# Editing a minibinder against RuvC

The target is the crossover junction endodeoxyribonuclease RuvC from Alphaproteobacteria.

Target sequence: MTENLILGIDPGLKNTGWGVINSFKNKESYLSHGVIKTSSKDNLGQRLFSIFSGVTKLTQEYKPSFISVEKIFSNINPESTLKLGKARGIIFLVAAMYKIRITEYSPNCVKKNLTGYGHASKFQIIEMIKRLYPEVGLIEDNAADALAVATCHSMQTQHKVKI

Starting binder: QSDHERYMRRYFRRNPGRIGRTLRRARRAVRAGNSRRARRLIRRARRSAGRSPEDIDLHVVIFLIRRRFLRRARAAAQ

Predicted starting complex, target first:
Amino acid sequence: MTENLILGIDPGLKNTGWGVINSFKNKESYLSHGVIKTSSKDNLGQRLFSIFSGVTKLTQEYKPSFISVEKIFSNINPESTLKLGKARGIIFLVAAMYKIRITEYSPNCVKKNLTGYGHASKFQIIEMIKRLYPEVGLIEDNAADALAVATCHSMQTQHKVKI
Amino acid sequence: QSDHERYMRRYFRRNPGRIGRTLRRARRAVRAGNSRRARRLIRRARRSAGRSPEDIDLHVVIFLIRRRFLRRARAAAQ
Repeated sequence: MTENLILGIDPGLKNTGWGVINSFKNKESYLSHGVIKTSSKDNLGQRLFSIFSGVTKLTQEYKPSFISVEKIFSNINPESTLKLGKARGIIFLVAAMYKIRITEYSPNCVKKNLTGYGHASKFQIIEMIKRLYPEVGLIEDNAADALAVATCHSMQTQHKVKI
Repeated sequence: QSDHERYMRRYFRRNPGRIGRTLRRARRAVRAGNSRRARRLIRRARRSAGRSPEDIDLHVVIFLIRRRFLRRARAAAQ
């Protein structure tokens, strides 16, 4: 039996959300989720190392076939965009170390995949994730977003969407 | 999967009106392999969902039906 584990990541310097689903025979089933948290008391390098260590452990534990990350859209201030970019870079580094394919999805693509339209609210995404994967229980926003991008990946790879 | 099927059955039971009938017909069209009818009915349901963003159950049921439709499309392209 072939399993296709997808590790979804919602990067952030303070909070990096993650979620793991199994995409087998065009069906998504939930495995796990969580958040990697870093302390604002730590310097940037220490925080990035914490993200690196956390994602590395997830990769070793789950051995995913794919990592899925949401694309950055730079309508936020430059400082926040840079911090997000730095945290995101760590995810790409880990994917390269373990030779895991990594794909990016726009926020609109993720939202349209789940709700049918690209301006869905965060609340709507979270509530849909809870209903699609009832095992999640209490779930933080970042982890729900990570499961959403993993779910989007599962749906998109069924049709080989090329950029 | 059995949970998602149970979820859809509960939704249809609670929504016997127009949208529920559209979704049941969409689900039947998908199961029967009638791709043209399935696409039409799913599109109709998505338009209704766009006007009702707060109706999470509607969006979930549409997602579940659409997932099965896309799965069949992928199998046919193999």

All structures and binding effects described here are computed predictions, not laboratory measurements.

## Step 1: L64R

Problem: Leu64, on binder helix 4, rests against target Leu132. What does arginine do here?

Solution: L64R scores below the starting design, which remains the current lead. Arg64 only grazes target Arg131, and binder His4 and Tyr7 lose contacts. A charge probably suits this hydrophobic spot poorly.

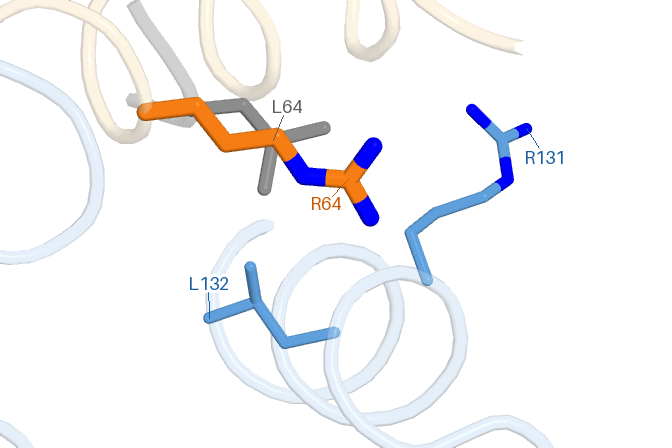
L64R near target Arg131 and Leu132, with the old side chain gray, the new one orange and target residues blue. Throughout, dashed lines are the polar contacts of just the one model drawn; the text follows the consensus of the predictions, so the two can differ.

## Step 2: R67Y and R71E

Problem: On helix 4, Arg67 forms a salt bridge with target Glu28 and touches Met155, while binder Arg71 touches target Asn26. How do tyrosine and glutamate compare?

Solution: The pair is predicted to be harmful. Tyr67 hydrogen-bonds to target Glu28, the binder shifts, and its Asp57 loses a salt bridge to target Arg131. Lost charge pairing may be responsible.

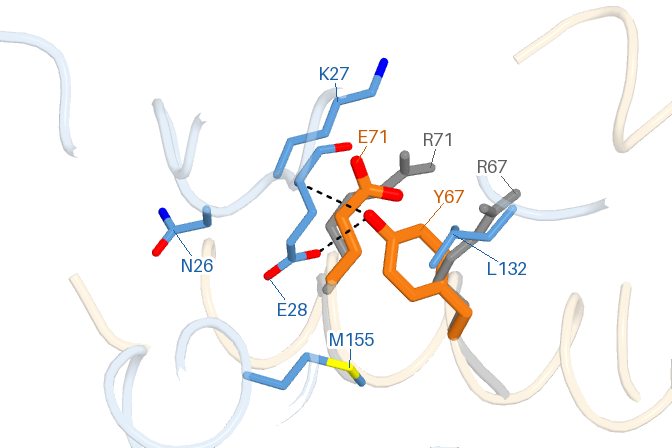
R67Y and R71E near target Asn26, Glu28 and Met155, with the old binder overlaid on the new pose.

## Step 3: I56H

Problem: Ile56, on helix 4, nestles among target Gln124, Glu127, Met128 and Arg131. Can histidine take its place?

Solution: I56H scores far below the current lead. The binder cannot be placed reliably, perhaps because a polar ring fits badly where a branched hydrocarbon sat.

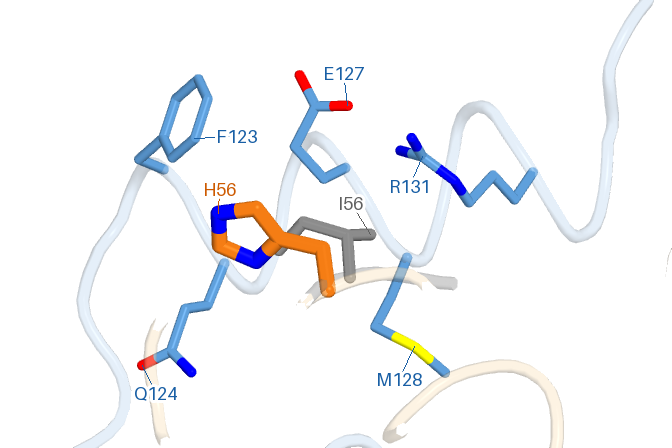
I56H among target Gln124, Glu127, Met128 and Arg131.

## Step 4: D3Y

Problem: Asp3, on helix 1, has no consistent target contact. What changes with tyrosine?

Solution: The variant is expected to be a stronger binder and becomes the current lead. Tyr3 hydrogen-bonds to the backbone of target Arg131 and lies against Pro134. Its longer, aromatic side chain seems to extend the interface.

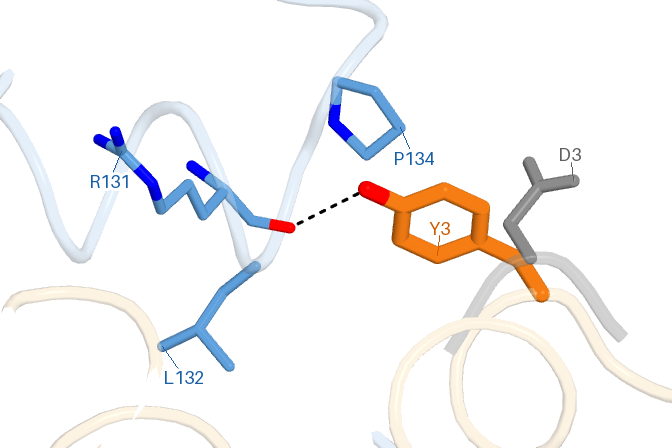
D3Y beside target Arg131, Leu132 and Pro134.

## Step 5: R68E

Problem: Arg68, on helix 4, makes no lasting target contact. Does reversing its charge matter?

Solution: R68E is predicted to be harmless, but is not kept. Glu68 also lacks a partner, which likely explains the tolerance.

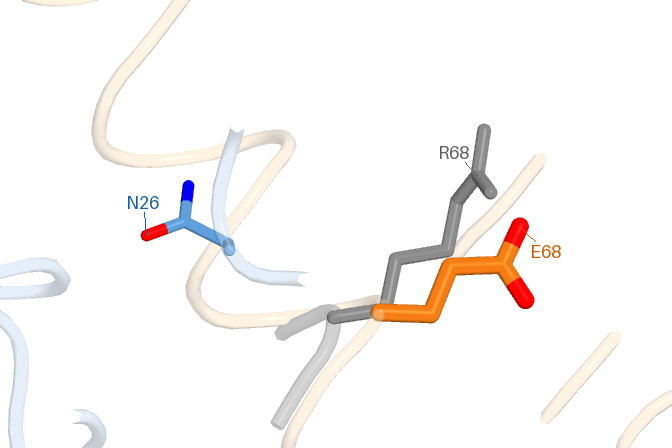
R68E with target Asn26.

## Step 6: R66I

Problem: Arg66, on helix 4, hydrogen-bonds to the backbone of target Asn113 and touches Met155. How does isoleucine fare?

Solution: It scores about level with the current lead, which stays. Ile66 meets target Ile163 instead, and new hydrogen bonds elsewhere may offset those lost.

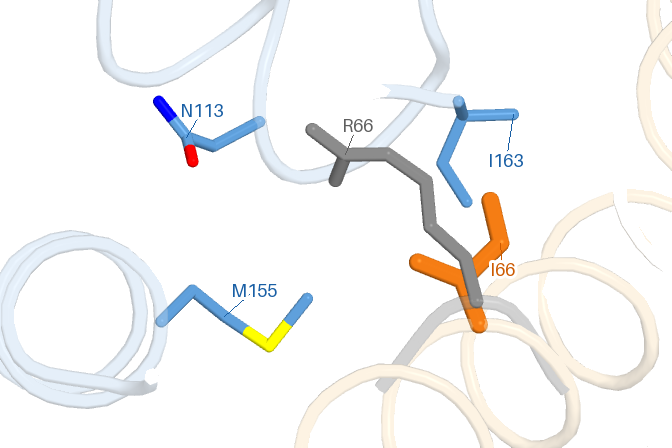
R66I with target Asn113, Met155 and Ile163.

## Step 7: R71P and A77L

Problem: On helix 4, Arg71 now hydrogen-bonds to the backbones of target Lys25 and Asn26, while binder Ala77 has no steady partner. What follows from proline and leucine?

Solution: Together they are predicted to be harmless, and the current lead stands. Neither residue holds a target contact, suggesting that Arg71's bonds are dispensable.

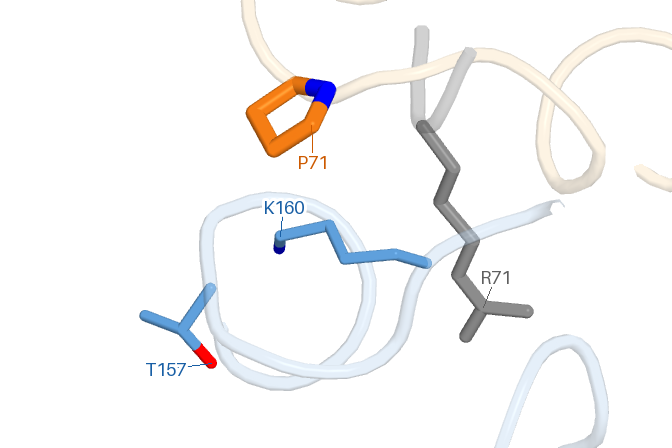
R71P with target Thr157 and Lys160, the old binder overlaid on the new pose.

## Step 8: Y7N

Problem: Tyr7, on helix 1, leans on target Arg131. What does asparagine do here?

Solution: A weaker binder is expected. Asn7 loses that contact, and binder Tyr3 loses its hydrogen bond to the same arginine. The ring at position 7 may help seat helix 1.

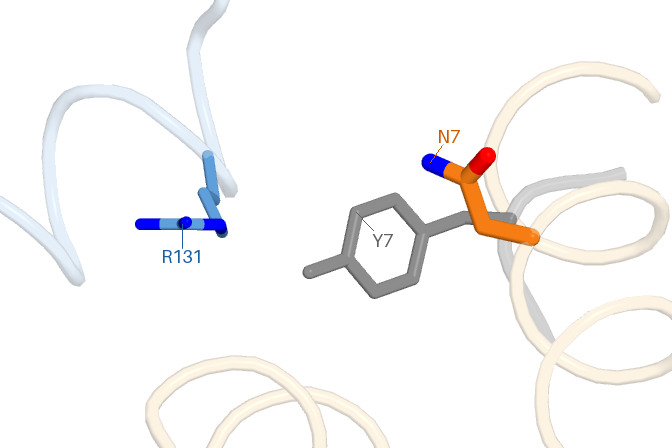
Y7N beside target Arg131.

## Step 9: H4F and R71E

Problem: His4, on helix 1, hydrogen-bonds to the target backbone at Leu132, as binder Arg71 does at Lys25 and Asn26. How do phenylalanine and glutamate compare?

Solution: The pair scores about the same and is not kept. Phe4 touches target Leu132 and binder Glu71 touches target Asn26, so packing may suffice without those bonds.

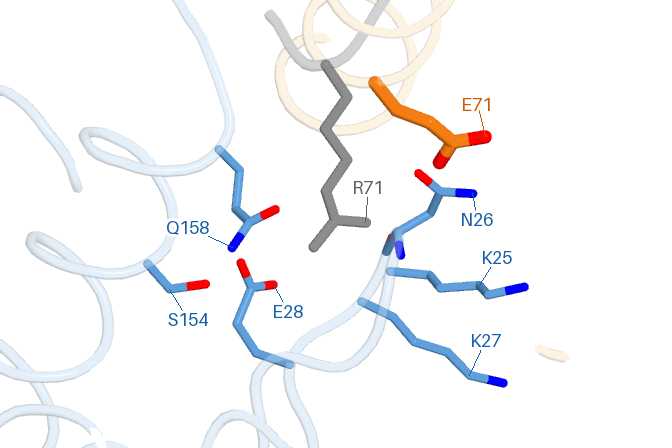
R71E near target Lys25, Asn26 and Lys27.

## Step 10: H59F and R67K

Problem: On helix 4, His59 hydrogen-bonds to the backbone of target Thr115 and touches Tyr117 and Met128. Binder Arg67 pairs with target Glu28 and touches Met155. What happens with phenylalanine and lysine?

Solution: The pair is predicted to be helpful and joins D3Y in the current lead. Phe59 fits against target Thr115, Tyr117 and Met128. Binder Lys67 keeps the salt bridge and also reaches target His159. Hydrophobic packing with charge pairing preserved may explain the gain, though neither edit is tested alone.

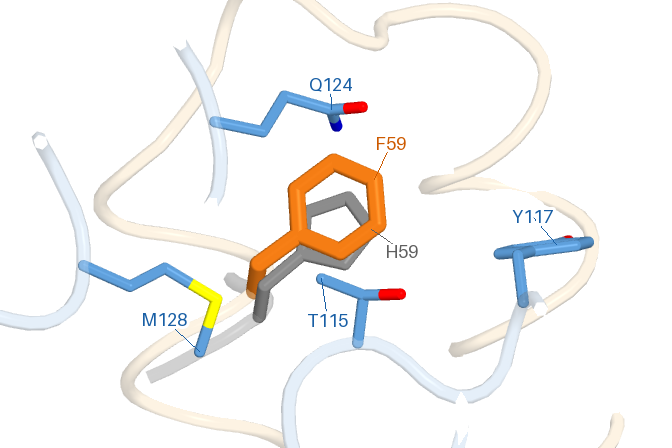
H59F among target Thr115, Tyr117 and Met128.

## Step 11: R46F and F59Y

Problem: Arg46, on helix 3, touches target Gly116 and makes a backbone hydrogen bond to Tyr117. Binder Phe59 contacts target Thr115, Tyr117 and Met128. What do phenylalanine and tyrosine bring?

Solution: The variant scores far below the current lead. With no dependable placement, contacts cannot show which edit is responsible.

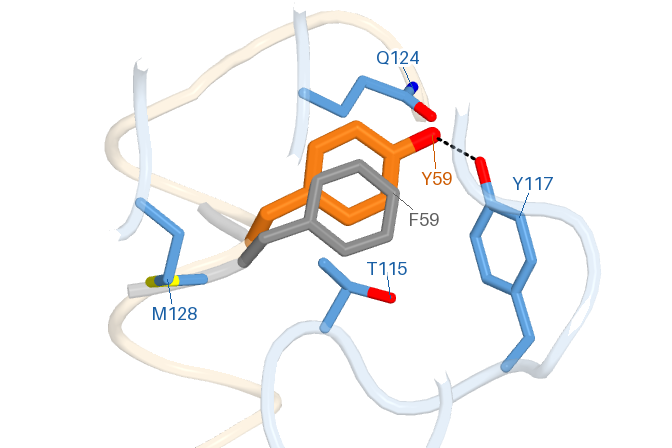
F59Y among target Thr115, Tyr117 and Met128.

## Step 12: R71N

Problem: Binder Arg71 rests on target Asn26. Does asparagine make a difference?

Solution: R71N is predicted to be harmless, leaving the current lead in place. Asn71 keeps that contact and hydrogen-bonds to target His159, with no evident benefit.

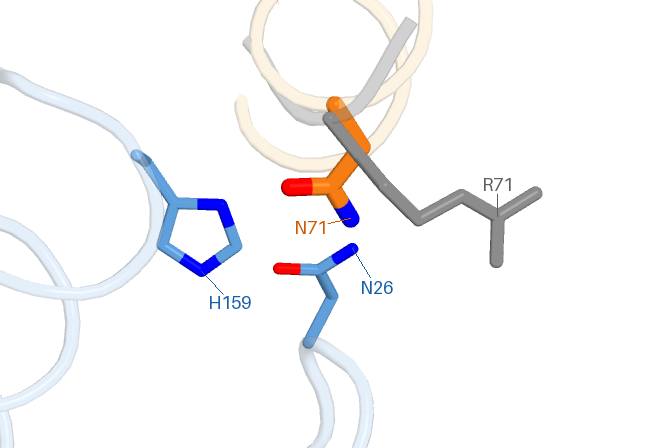
R71N with target Asn26 and His159.

## Step 13: Y3R and D57E

Problem: Binder Tyr3 engages target Arg131 and Pro134, while Asp57 on helix 4 forms a salt bridge with that arginine. How do arginine and glutamate fare?

Solution: A much weaker binder is expected. Arg3 pairs with target Glu135 but loses the hydrogen bond to Arg131, which binder Glu57 scarcely reaches. Loosening both links probably hurts, though each edit's share is unknown.

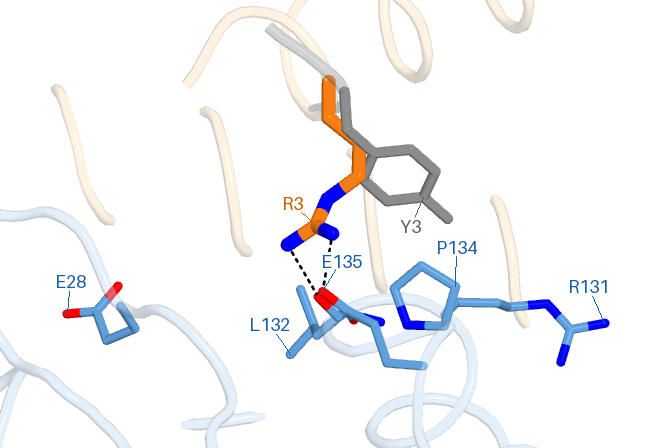
Y3R near target Arg131, Pro134 and Glu135.

## Step 14: F63L and R74Y

Problem: On helix 4, Phe63 contacts target Asn113, Leu114, Met128, Leu132 and Met155. Binder Arg74 hydrogen-bonds to the backbone of target Gln158. Can leucine and tyrosine substitute?

Solution: The pair is predicted to be very harmful. The binder shifts, its Leu63 misses target Asn113, and its Tyr74 moves to target Gln156 and Thr157. Either edit could contribute.

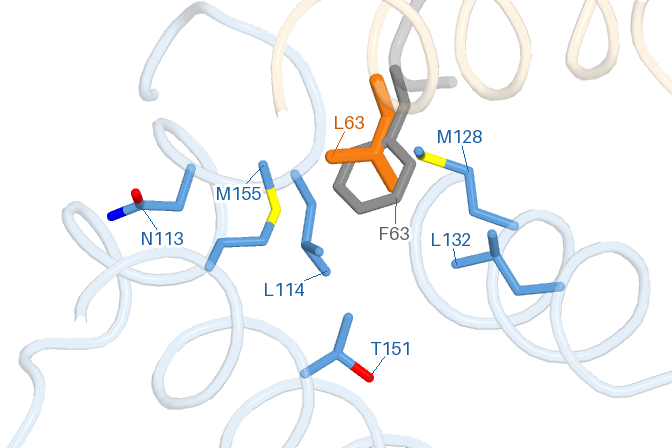
F63L among target Asn113, Leu114, Leu132 and Met155.

## Step 15: R71A

Problem: Binder Arg71 touches target Asn26. What if it shrinks to alanine?

Solution: R71A scores about even with the current lead and is not kept. Ala71 retains the contact, so a long side chain appears unnecessary.

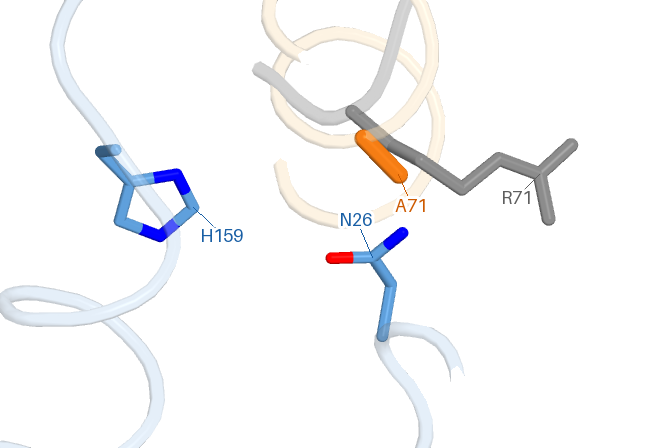
R71A with target Asn26 and His159.

## Step 16: R46Y

Problem: Binder Arg46 meets the target loop at Gly116 and Tyr117. How does tyrosine do there?

Solution: R46Y is expected to give a far weaker binder, whose placement is uncertain. Both variants with a ring here fare badly, hinting that this loop prefers a flexible or positive neighbor.

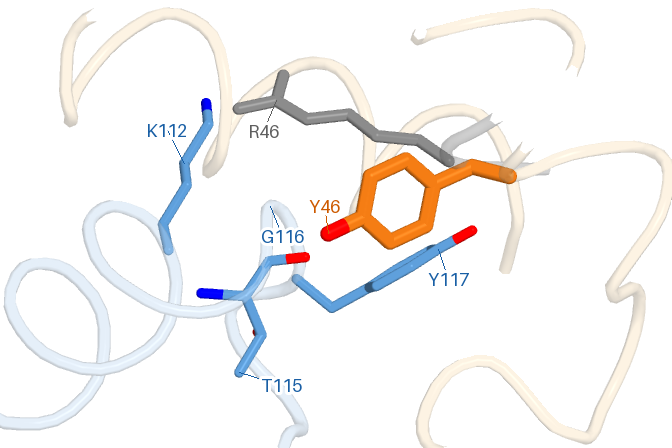
R46Y near target Gly116 and Tyr117, with the variant overlaid on the earlier pose.

## Step 17: V60Y

Problem: Val60, on helix 4, sits against target Met128 and Arg131. What does a larger tyrosine do?

Solution: V60Y scores far below the current lead. Tyr60 reaches target Leu132 and hydrogen-bonds to the Arg131 backbone, but binder His4, Arg46 and Phe63 all lose contacts. Its bulk probably disturbs the surrounding fit.

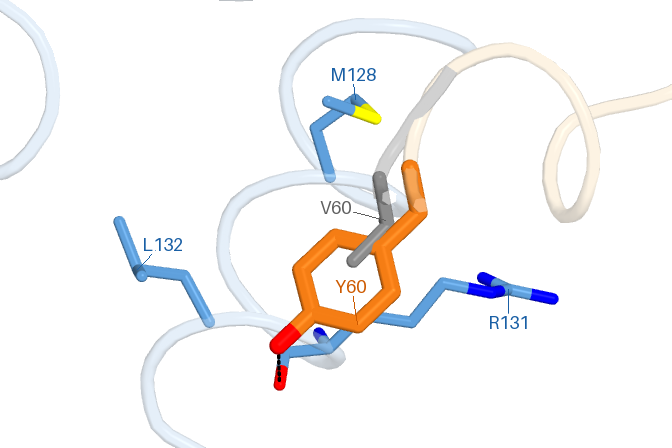
V60Y against target Met128, Arg131 and Leu132.

## Step 18: F63L

Problem: Binder Phe63 spans target Asn113 and a patch of leucines and methionines. What does leucine do on its own?

Solution: F63L is predicted to be very harmful. Leu63 keeps the hydrophobic partners but misses target Asn113, and binder Arg46 loses its bond to target Tyr117. The ring likely fills this site more completely.

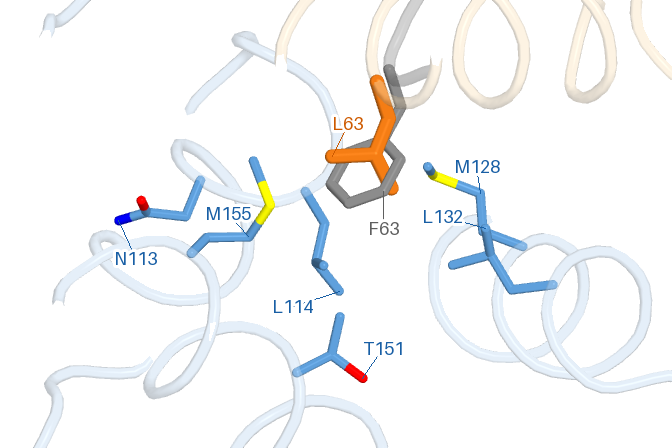
F63L among target Asn113, Leu114, Met128, Leu132 and Met155.

## What the predictions favor

The best design carries D3Y, H59F and R67K, and scores far above the start.

Final binder: QSYHERYMRRYFRRNPGRIGRTLRRARRAVRAGNSRRARRLIRRARRSAGRSPEDIDLFVVIFLIRKRFLRRARAAAQ

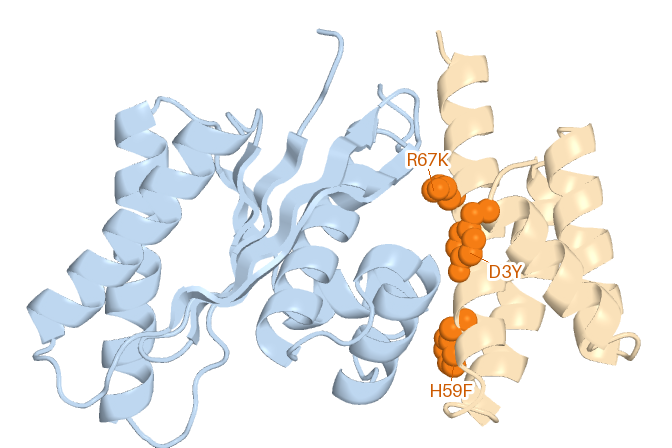
The final complex, with the target pale blue, the binder pale orange and the changed side chains as orange spheres.

The predictions favor a closely fitted hydrophobic face on binder helix 4, with Ile56, Phe59, Val60, Phe63 and Leu64 covering the area around target Met128 and Leu132. Beside it, the favored design pairs Asp57 with target Arg131 and a positive residue at 67 with target Glu28. Binder tyrosines at 3 and 7 are preferred around target Arg131, as is binder Arg46 beside target Gly116.

Binder positions 66, 68 and especially 71 tolerate the changes tried without predicted gain. The predictions disfavor polar or charged replacements at 56 and 64, rings at 46 and 60, and smaller side chains at 7 and 63. An added contact appears to be worth little if it costs the fit elsewhere.